A binder for this site on a bacterial universal stress protein has to satisfy several kinds of chemistry at once. The surface combines aromatic and aliphatic side chains, a β-strand with backbone groups available for pairing, and scattered charges. Covering the nonpolar parts means also finding partners, or leaving water, for the polar groups beside them.

The target sequence: MFRHLLVAVDGSALAEAAFRKALEFAQETQASITALRACPDFHVTTYHTEMLTDTREQFEEAVLEDASKYLDGIAREAAAAGVPCDTSSVVDDHPYDAIIKAAEENDCDLIVMASHGRRGVKALLIGSETLKVLTHSKIPVLVYR

The starting design, a 91-residue minibinder: MSEKEKEFIKTLIEIIEMIVKNPDLRKSVFSVPVPTDDEDELKILRGEAFEKDGKLILRLRYKDGDKVLYEEEVDPKEEIEYLKKILKENQ

Folding the sequences together gives this model.
């Protein structure tokens, strides 16, 4: 029986559908959820004029502030469903790795995620980050399509 | 049967039961790590649920990295009953 779900959320409609399915499971089983938004890191090189050092800090602050506002909505939805839910955000070069590490650090026993993110194509393909989680996780993974 | 093997089977039953009970999961994909004697190895049972002629099918692929070592298609309800029988007989 799954007791603690890691749910990856990125603001896409499909990720929100996956989260709502995870809420249904958690209600039935009295499980808890960690909702994680893993944001891609800001890449800086010396030949990119838009990529100054203080600009990197401002970018990360804005990304985390936006993630916090989004996750407040996620937390309210879980509270309305009576499901214990911790929310978290992280900036990482490799979002799939951040997802796996968060699941391990929070002692999650299932990872729930959508097949693709906000840039998904109409074709029902599994996104590269989702495929990497499916391939590399030592924790069971359920992918909502 | 080891405790790791029992836990793998219980996990697999639980995921397949979730898929059977929920129409929204009839296209889902999952992975479950397979117990091995070598903790440095990562082998995966990947499952894909889909409908064929109105019937729910579960395609199981046993994987070592990118290599598919074994593949079968099963009726998910029959697979649940088979896995439960294995647990019961190997208490």
């Amino acid at each position: 029986m799954f007791r603690h779900l890691l749910v990856a959320v990125d603001g896409s409609a499909l990720a929100e559908a996956a989260f709502r399915k995870a809420l249904e499971f958690a209600q039935e089983t009295q499980a808890s959820i960690t909702a994680l938004r893993a944001c891609p890191d800001f890449h800086v090189t010396t030949y990119h004029t838009e990529m100054l050092t203080d600009t990197r800090e401002q970018f990360e602050e804005a990304v985390l502030e936006d993630a916090s506002k989004y996750l407040d909505g996620i937390a309210r939805e879980a509270a309305a469903a009576g499901v214990p839910c911790d929310t978290s955000s992280v900036v990482d070069d490799h979002p799939y790795d951040a997802i796996i590490k968060a699941a391990e650090e929070n002692d999650c026993d299932l990872i729930v995620m959508a097949s693709h993110g906000r840039r998904g194509v109409k074709a029902l393909l599994i996104g590269s980050e989702t495929l990497k989680v499916l391939t590399h996780s030592k924790i069971p993974v359920l992918v909502y399509r | 049967m080891s405790e790791k093997e029992k836990e793998f089977i219980k996990t697999l039953i639980e995921i397949i039961e979730m898929i059977v009970k929920n129409p929204d999961l009839r296209k889902s994909v999952f992975s479950v790590p397979v117990p091995t004697d070598d903790e440095d190895e990562l082998k995966i049972l990947r499952g894909e649920a889909f409908e064929k002629d109105g019937k729910l099918i579960l395609r199981l692929r046993y994987k070592d990295g990118d290599k598919v070592l074994y593949e079968e298609e099963v009726d998910p309800k029959e697979e649940i009953e088979y896995l439960k029988k294995i647990l019961k007989e190997n208490q």

All structures and binding effects described here are computed predictions, not laboratory measurements.

At the start, the binder's first helix lies across target F2 and F25, and the following loop reaches target K21 and Y144. The binder's first strand pairs with the target backbone at V141 and V143, while its second offers polar groups to target T135 and R145. Each mutant is built on and compared with the reference, the best design so far, and substitutions always refer to the binder.

The first mutant combines E14->Y, V29->I, S31->R and E48->Y, and the predicted effect is strongly negative. The model cannot place it reliably, so its contacts are unknown. In the reference, E14 hydrogen-bonds to the backbone of target M1 and F2, V29 and S31 pair with the target strand, and E48 forms a salt bridge with target R145. Arginine may be too bulky for the spot where S31 meets target L134, but no single substitution can be blamed.

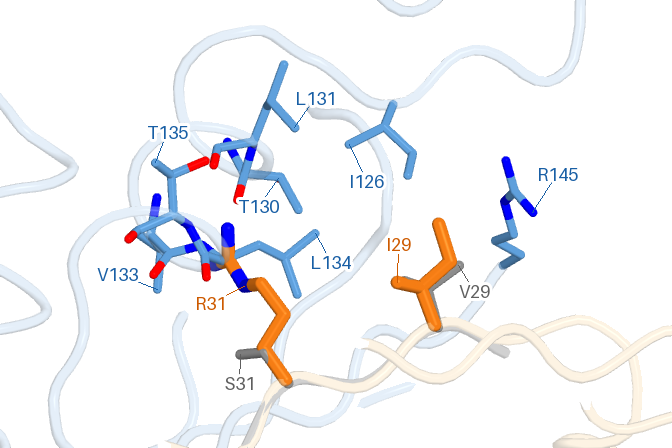
V29->I and S31->R laid onto the reference pose near target I126, L134, T135 and R145, with old side chains in gray, new ones in orange and target residues in blue. Dashes in these pictures mark polar contacts in a single prediction; a bond that most other predictions lack is treated as absent in the text.

M18->R is predicted to weaken binding. The methionine touches target F2 and F25, whereas the arginine keeps F25, leaves F2 and forms a salt bridge with target E28. Binder N22 and L25 also lose touch with target F25, and binder D24 stops resting against target Y144. The new ion pair apparently fails to pay for this looser fit around the aromatic rings.

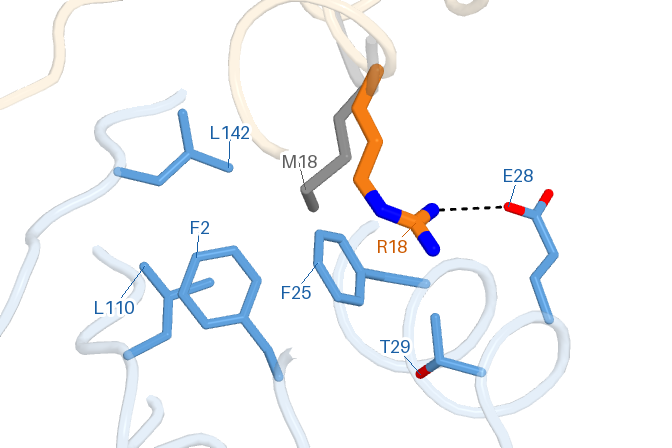
M18->R among target F2, F25, E28 and L142.

Together, I15->L, D24->G and L25->V are predicted to weaken binding sharply, and no dependable binding mode emerges. In the reference, I15 touches target F2, D24 pairs with target K21, and L25 lies against target F25 and Y144. Glycine removes a charge and makes the loop more flexible, while valine shortens a hydrophobic side chain. Either could contribute.

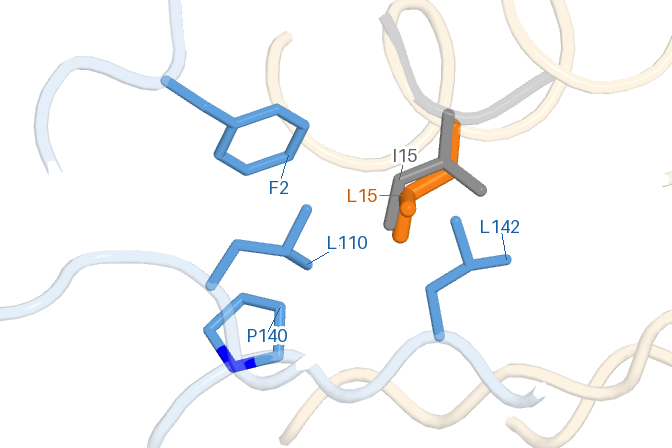
I15->L beside target F2, L110, P140 and L142.

For E14->D, the predicted effect is neutral. The shorter acid still hydrogen-bonds to the backbone of target M1 and touches F2, but gives up the hydrogen bond to F2. Binder R46 also loses its bond to target T135. Neither lost bond seems essential, and the reference stays.

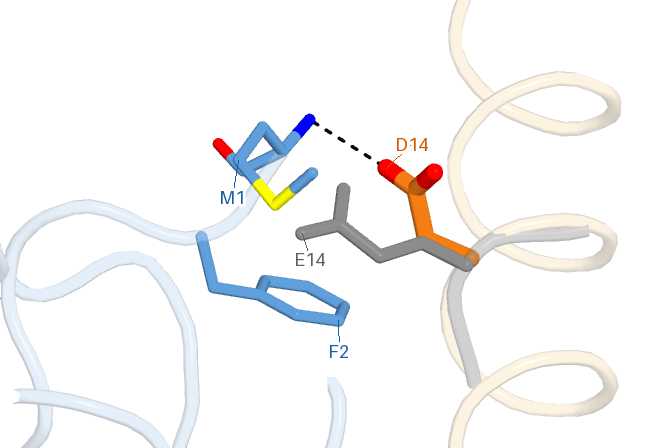
E14->D next to target M1 and F2.

With K27->T the predicted effect is positive, and this mutant becomes the reference. Both lysine and threonine only graze target R145, so the contacts do not explain the gain. Removing a positive charge from the neighborhood of an arginine is a plausible cause.

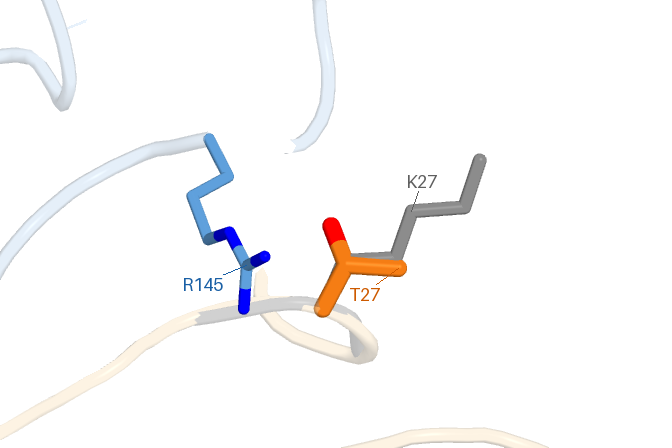
K27->T near target R145.

F8->N, E14->W, M18->Q and T27->Y, made together, are predicted to strengthen binding, and all are carried forward. W14 trades the glutamate's backbone hydrogen bonds for nonpolar contact with target F2, F25 and L110, a patch well suited to a broad indole ring. Q18 touches F25 but not F2, position 8 stays off the interface, and Y27 merely brushes target R145.

Nearby, binder K21 gains a salt bridge with target E28, binder N22 a hydrogen bond to target K21, and binder D24 a hydrogen bond to target Y144. Binder I15 leaves target F2, and D24 keeps its salt bridge with target K21 while fitting less closely against it. The tryptophan is an attractive explanation, but the credit belongs to the set.

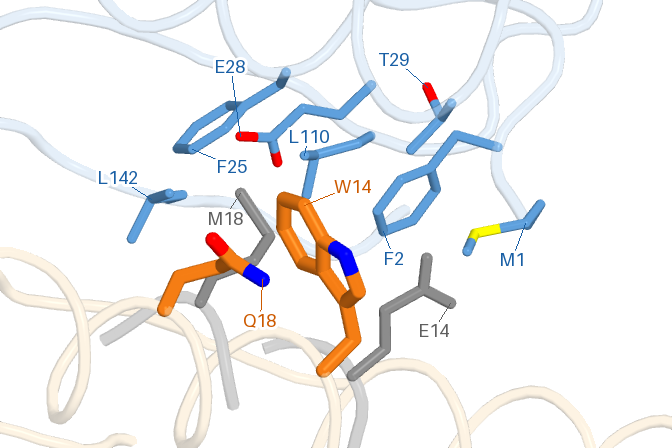
E14->W and M18->Q with target F2, F25, E28 and L110.

K6->R leaves predicted binding essentially unchanged and is not kept. The charge is conserved, and neither side chain makes lasting contact with the target.

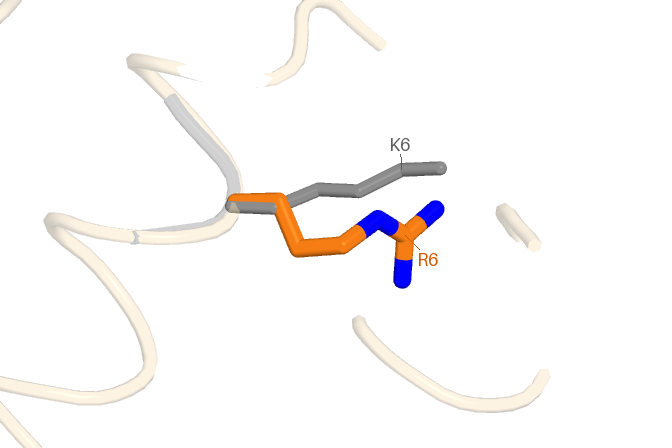
K6->R, with no target residue close enough to draw.

D24->L alone has a large negative predicted effect, leaving the model unable to settle on a complex. The aspartate forms a salt bridge with target K21 and both touches and hydrogen-bonds to target Y144. Leucine is similarly branched but can make neither polar interaction. This suggests that the carboxylate anchors the loop, and that hydrophobic contact cannot stand in for it.

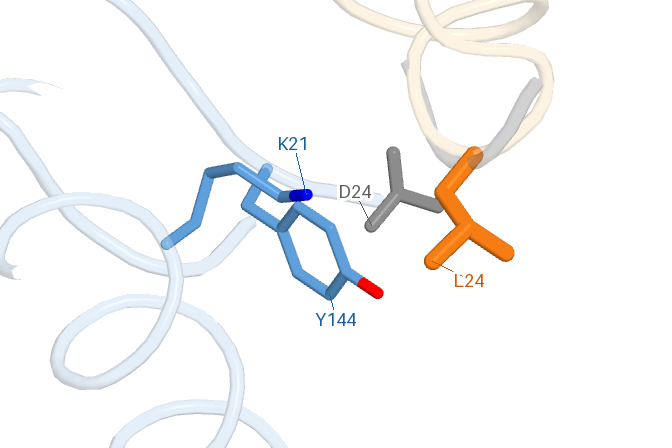
D24->L beside target K21 and Y144.

The combination of D24->Y, L25->I and P33->A is predicted to weaken binding greatly, again without a trustworthy placement. It removes the same carboxylate, reshapes the leucine that meets target F25 and Y144, and takes away the proline ring lying against target K138 and P140. Losing D24 could be enough, although the other substitutions may add to the cost.

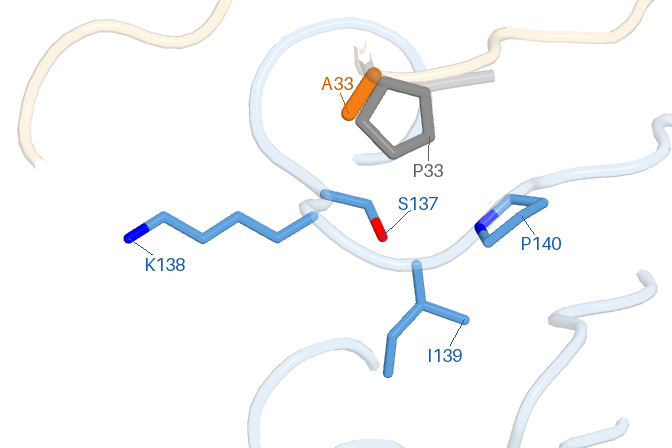
P33->A laid onto the reference pose near target K138 and P140.

L12->G, Y27->T and K43->R together make no clear difference to predicted binding, so the reference stands. Positions 12 and 43 do not engage the target before or after. T27 forms hydrogen bonds with target R145 involving backbone atoms, and binder P33 picks up target I139, while binder N22 loses its bond to target K21. Position 27 appears to accept either a small or a large uncharged residue.

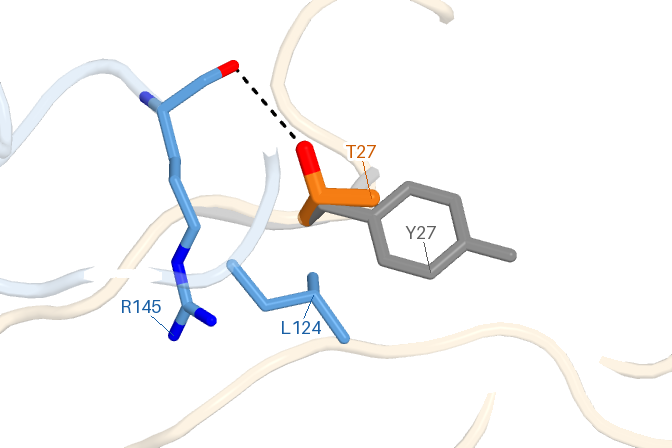
Y27->T near target L124 and R145.

The predicted effect of E48->Q is negative. The salt bridge with target R145 dwindles to a glancing contact, and binder L25 loses target F25. The missing charge is one candidate cause, but the change also reaches the loop, so the result does not establish that the salt bridge itself is needed.

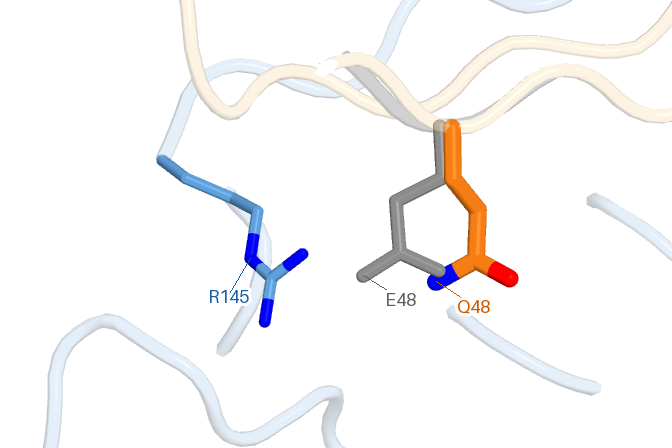
E48->Q facing target R145.

A mutant carrying D24->E, V29->I and F30->M is predicted to weaken binding. E24 keeps the salt bridge with target K21 and still touches Y144, but no longer hydrogen-bonds to it. I29 preserves the strand pairing and the contacts with target I126 and L134, and adds R145. M30 gives up the phenylalanine's contact with target L142 and only skims L134 and V141.

Elsewhere, binder N22 and P33 gain contact with target K21 and I139, respectively, while binder L25 and R46 lose target F25 and T135. The longer acid and the missing ring are both reasonable suspects.

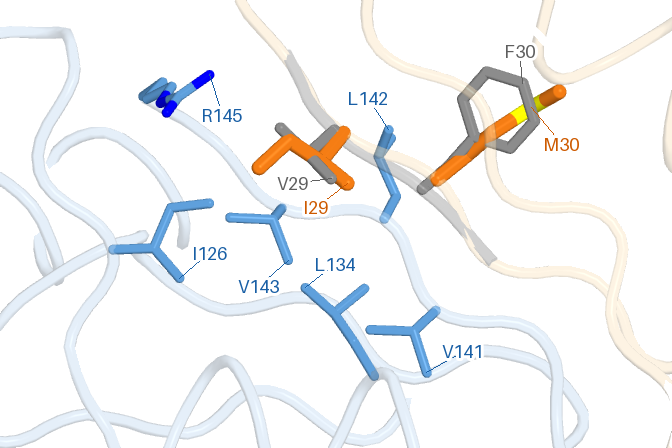
V29->I and F30->M along target I126, L134, V141, L142 and V143.

For W14->Q, S28->I, S31->L and L42->H, the predicted effect is strongly negative, and the binding mode is uncertain. The set removes the indole from target F2, F25 and L110, the serine hydroxyl beside target L134, and the leucine against target H136 and K138. It also enlarges position 28, at the fringe of the interface. Both mutants with a bulky residue at 31 fare badly, which hints at limited room, though neither isolates that position.

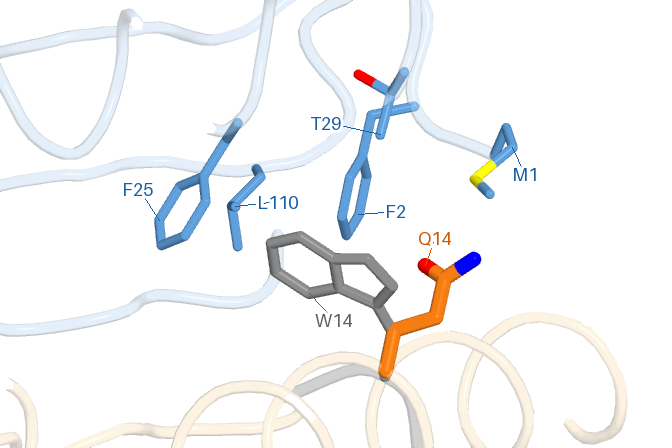
W14->Q laid onto the reference pose near target F2, F25 and L110.

E7->K, I57->L and K63->M are jointly predicted to strengthen binding, giving a new reference. E7 has no stable partner on the target, whereas K7 forms a salt bridge with target D109, despite lying near the like charge of target R3. Positions 57 and 63 remain away from the target. Binder Y27 now rests on target L124, while binder N22 and S31 lose their hydrogen bonds to target K21 and the L134 backbone. The new ion pair is the most direct explanation, but effects on the binder's own fold cannot be excluded.

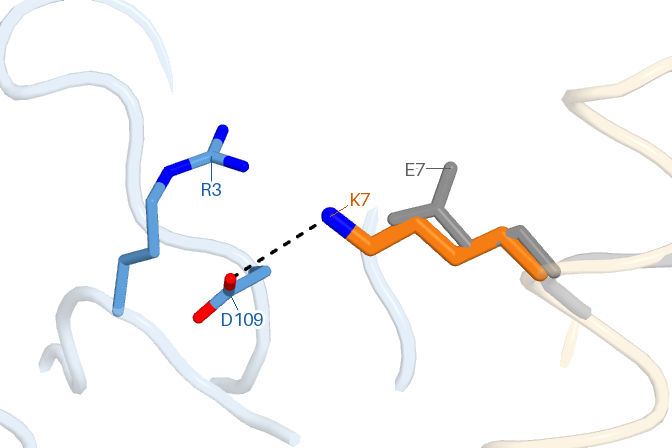
E7->K near target R3 and D109.

P33->L is predicted to weaken binding. Leucine keeps contact with target K138 but loses P140. Binder K7 also loses its salt bridge with target D109, although binder N22 regains its bond to target K21. Proline's compact ring and constrained backbone probably suit this end of the strand better.

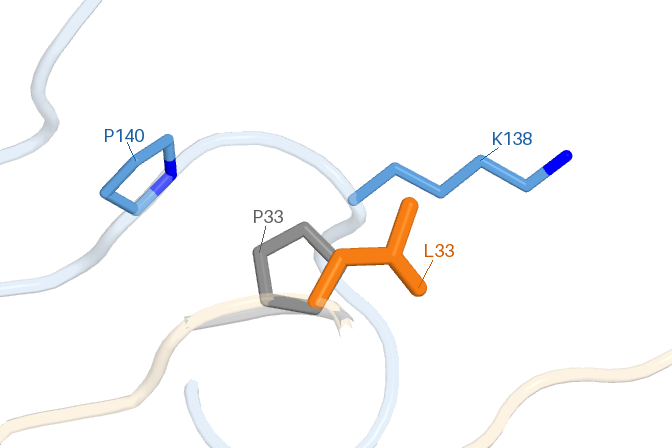
P33->L beside target K138 and P140.

With E48->S, the predicted effect is neutral, and the reference is retained. Serine loses the salt bridge with target R145 and finds no other steady partner. That ion pair therefore looks dispensable here, and charge loss alone is a poor explanation for the glutamine result. The two mutants come from different references, and the contacts leave their difference unresolved.

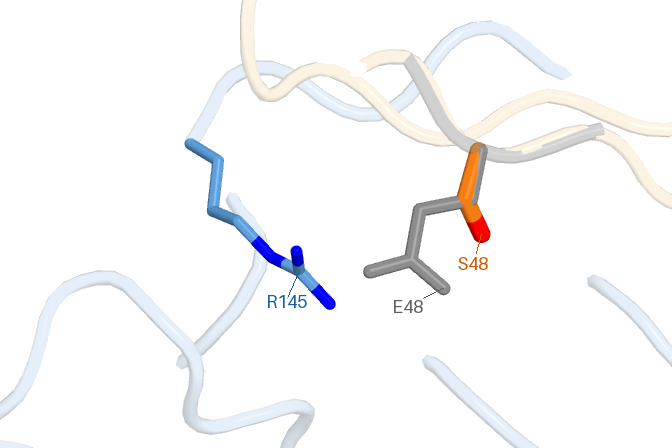
E48->S near target R145.

The best design overall carries E7->K, F8->N, E14->W, M18->Q, K27->Y, I57->L and K63->M. It is predicted to bind much more strongly than the starting design, and its interface is modelled with confidence.

Its sequence: MSEKEKKNIKTLIWIIEQIVKNPDLRYSVFSVPVPTDDEDELKILRGEAFEKDGKLLLRLRYMDGDKVLYEEEVDPKEEIEYLKKILKENQ

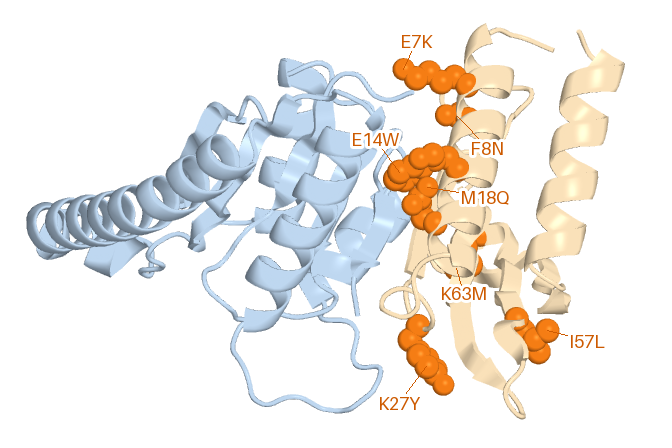
The final complex, with the target in pale blue, the binder in pale orange and side chains that differ from the start as orange spheres.

The predictions favor a binder that pairs a strand with target V141 and V143 and secures the preceding loop with an aspartate at 24, facing target K21 and Y144. Along that stretch, the best design keeps L25 against target Y144, V29 against I126 and L134, F30 against L142, a small residue at 31, and P33 against K138 and P140. Of these, only positions 24 and 33 are tested alone.

On the binder's helix, the favored combinations put a large aromatic at 14 over target F2, F25 and L110, with lysines at 7 and 21 opposite target D109 and E28, though none of these is isolated. Near target R145, the predictions prefer an uncharged residue at binder position 27 and accept glutamate or serine at 48. They argue against losing the acid at 24, arginine at 18, leucine at 33, glutamine at 48 and, more tentatively, bulk at 31.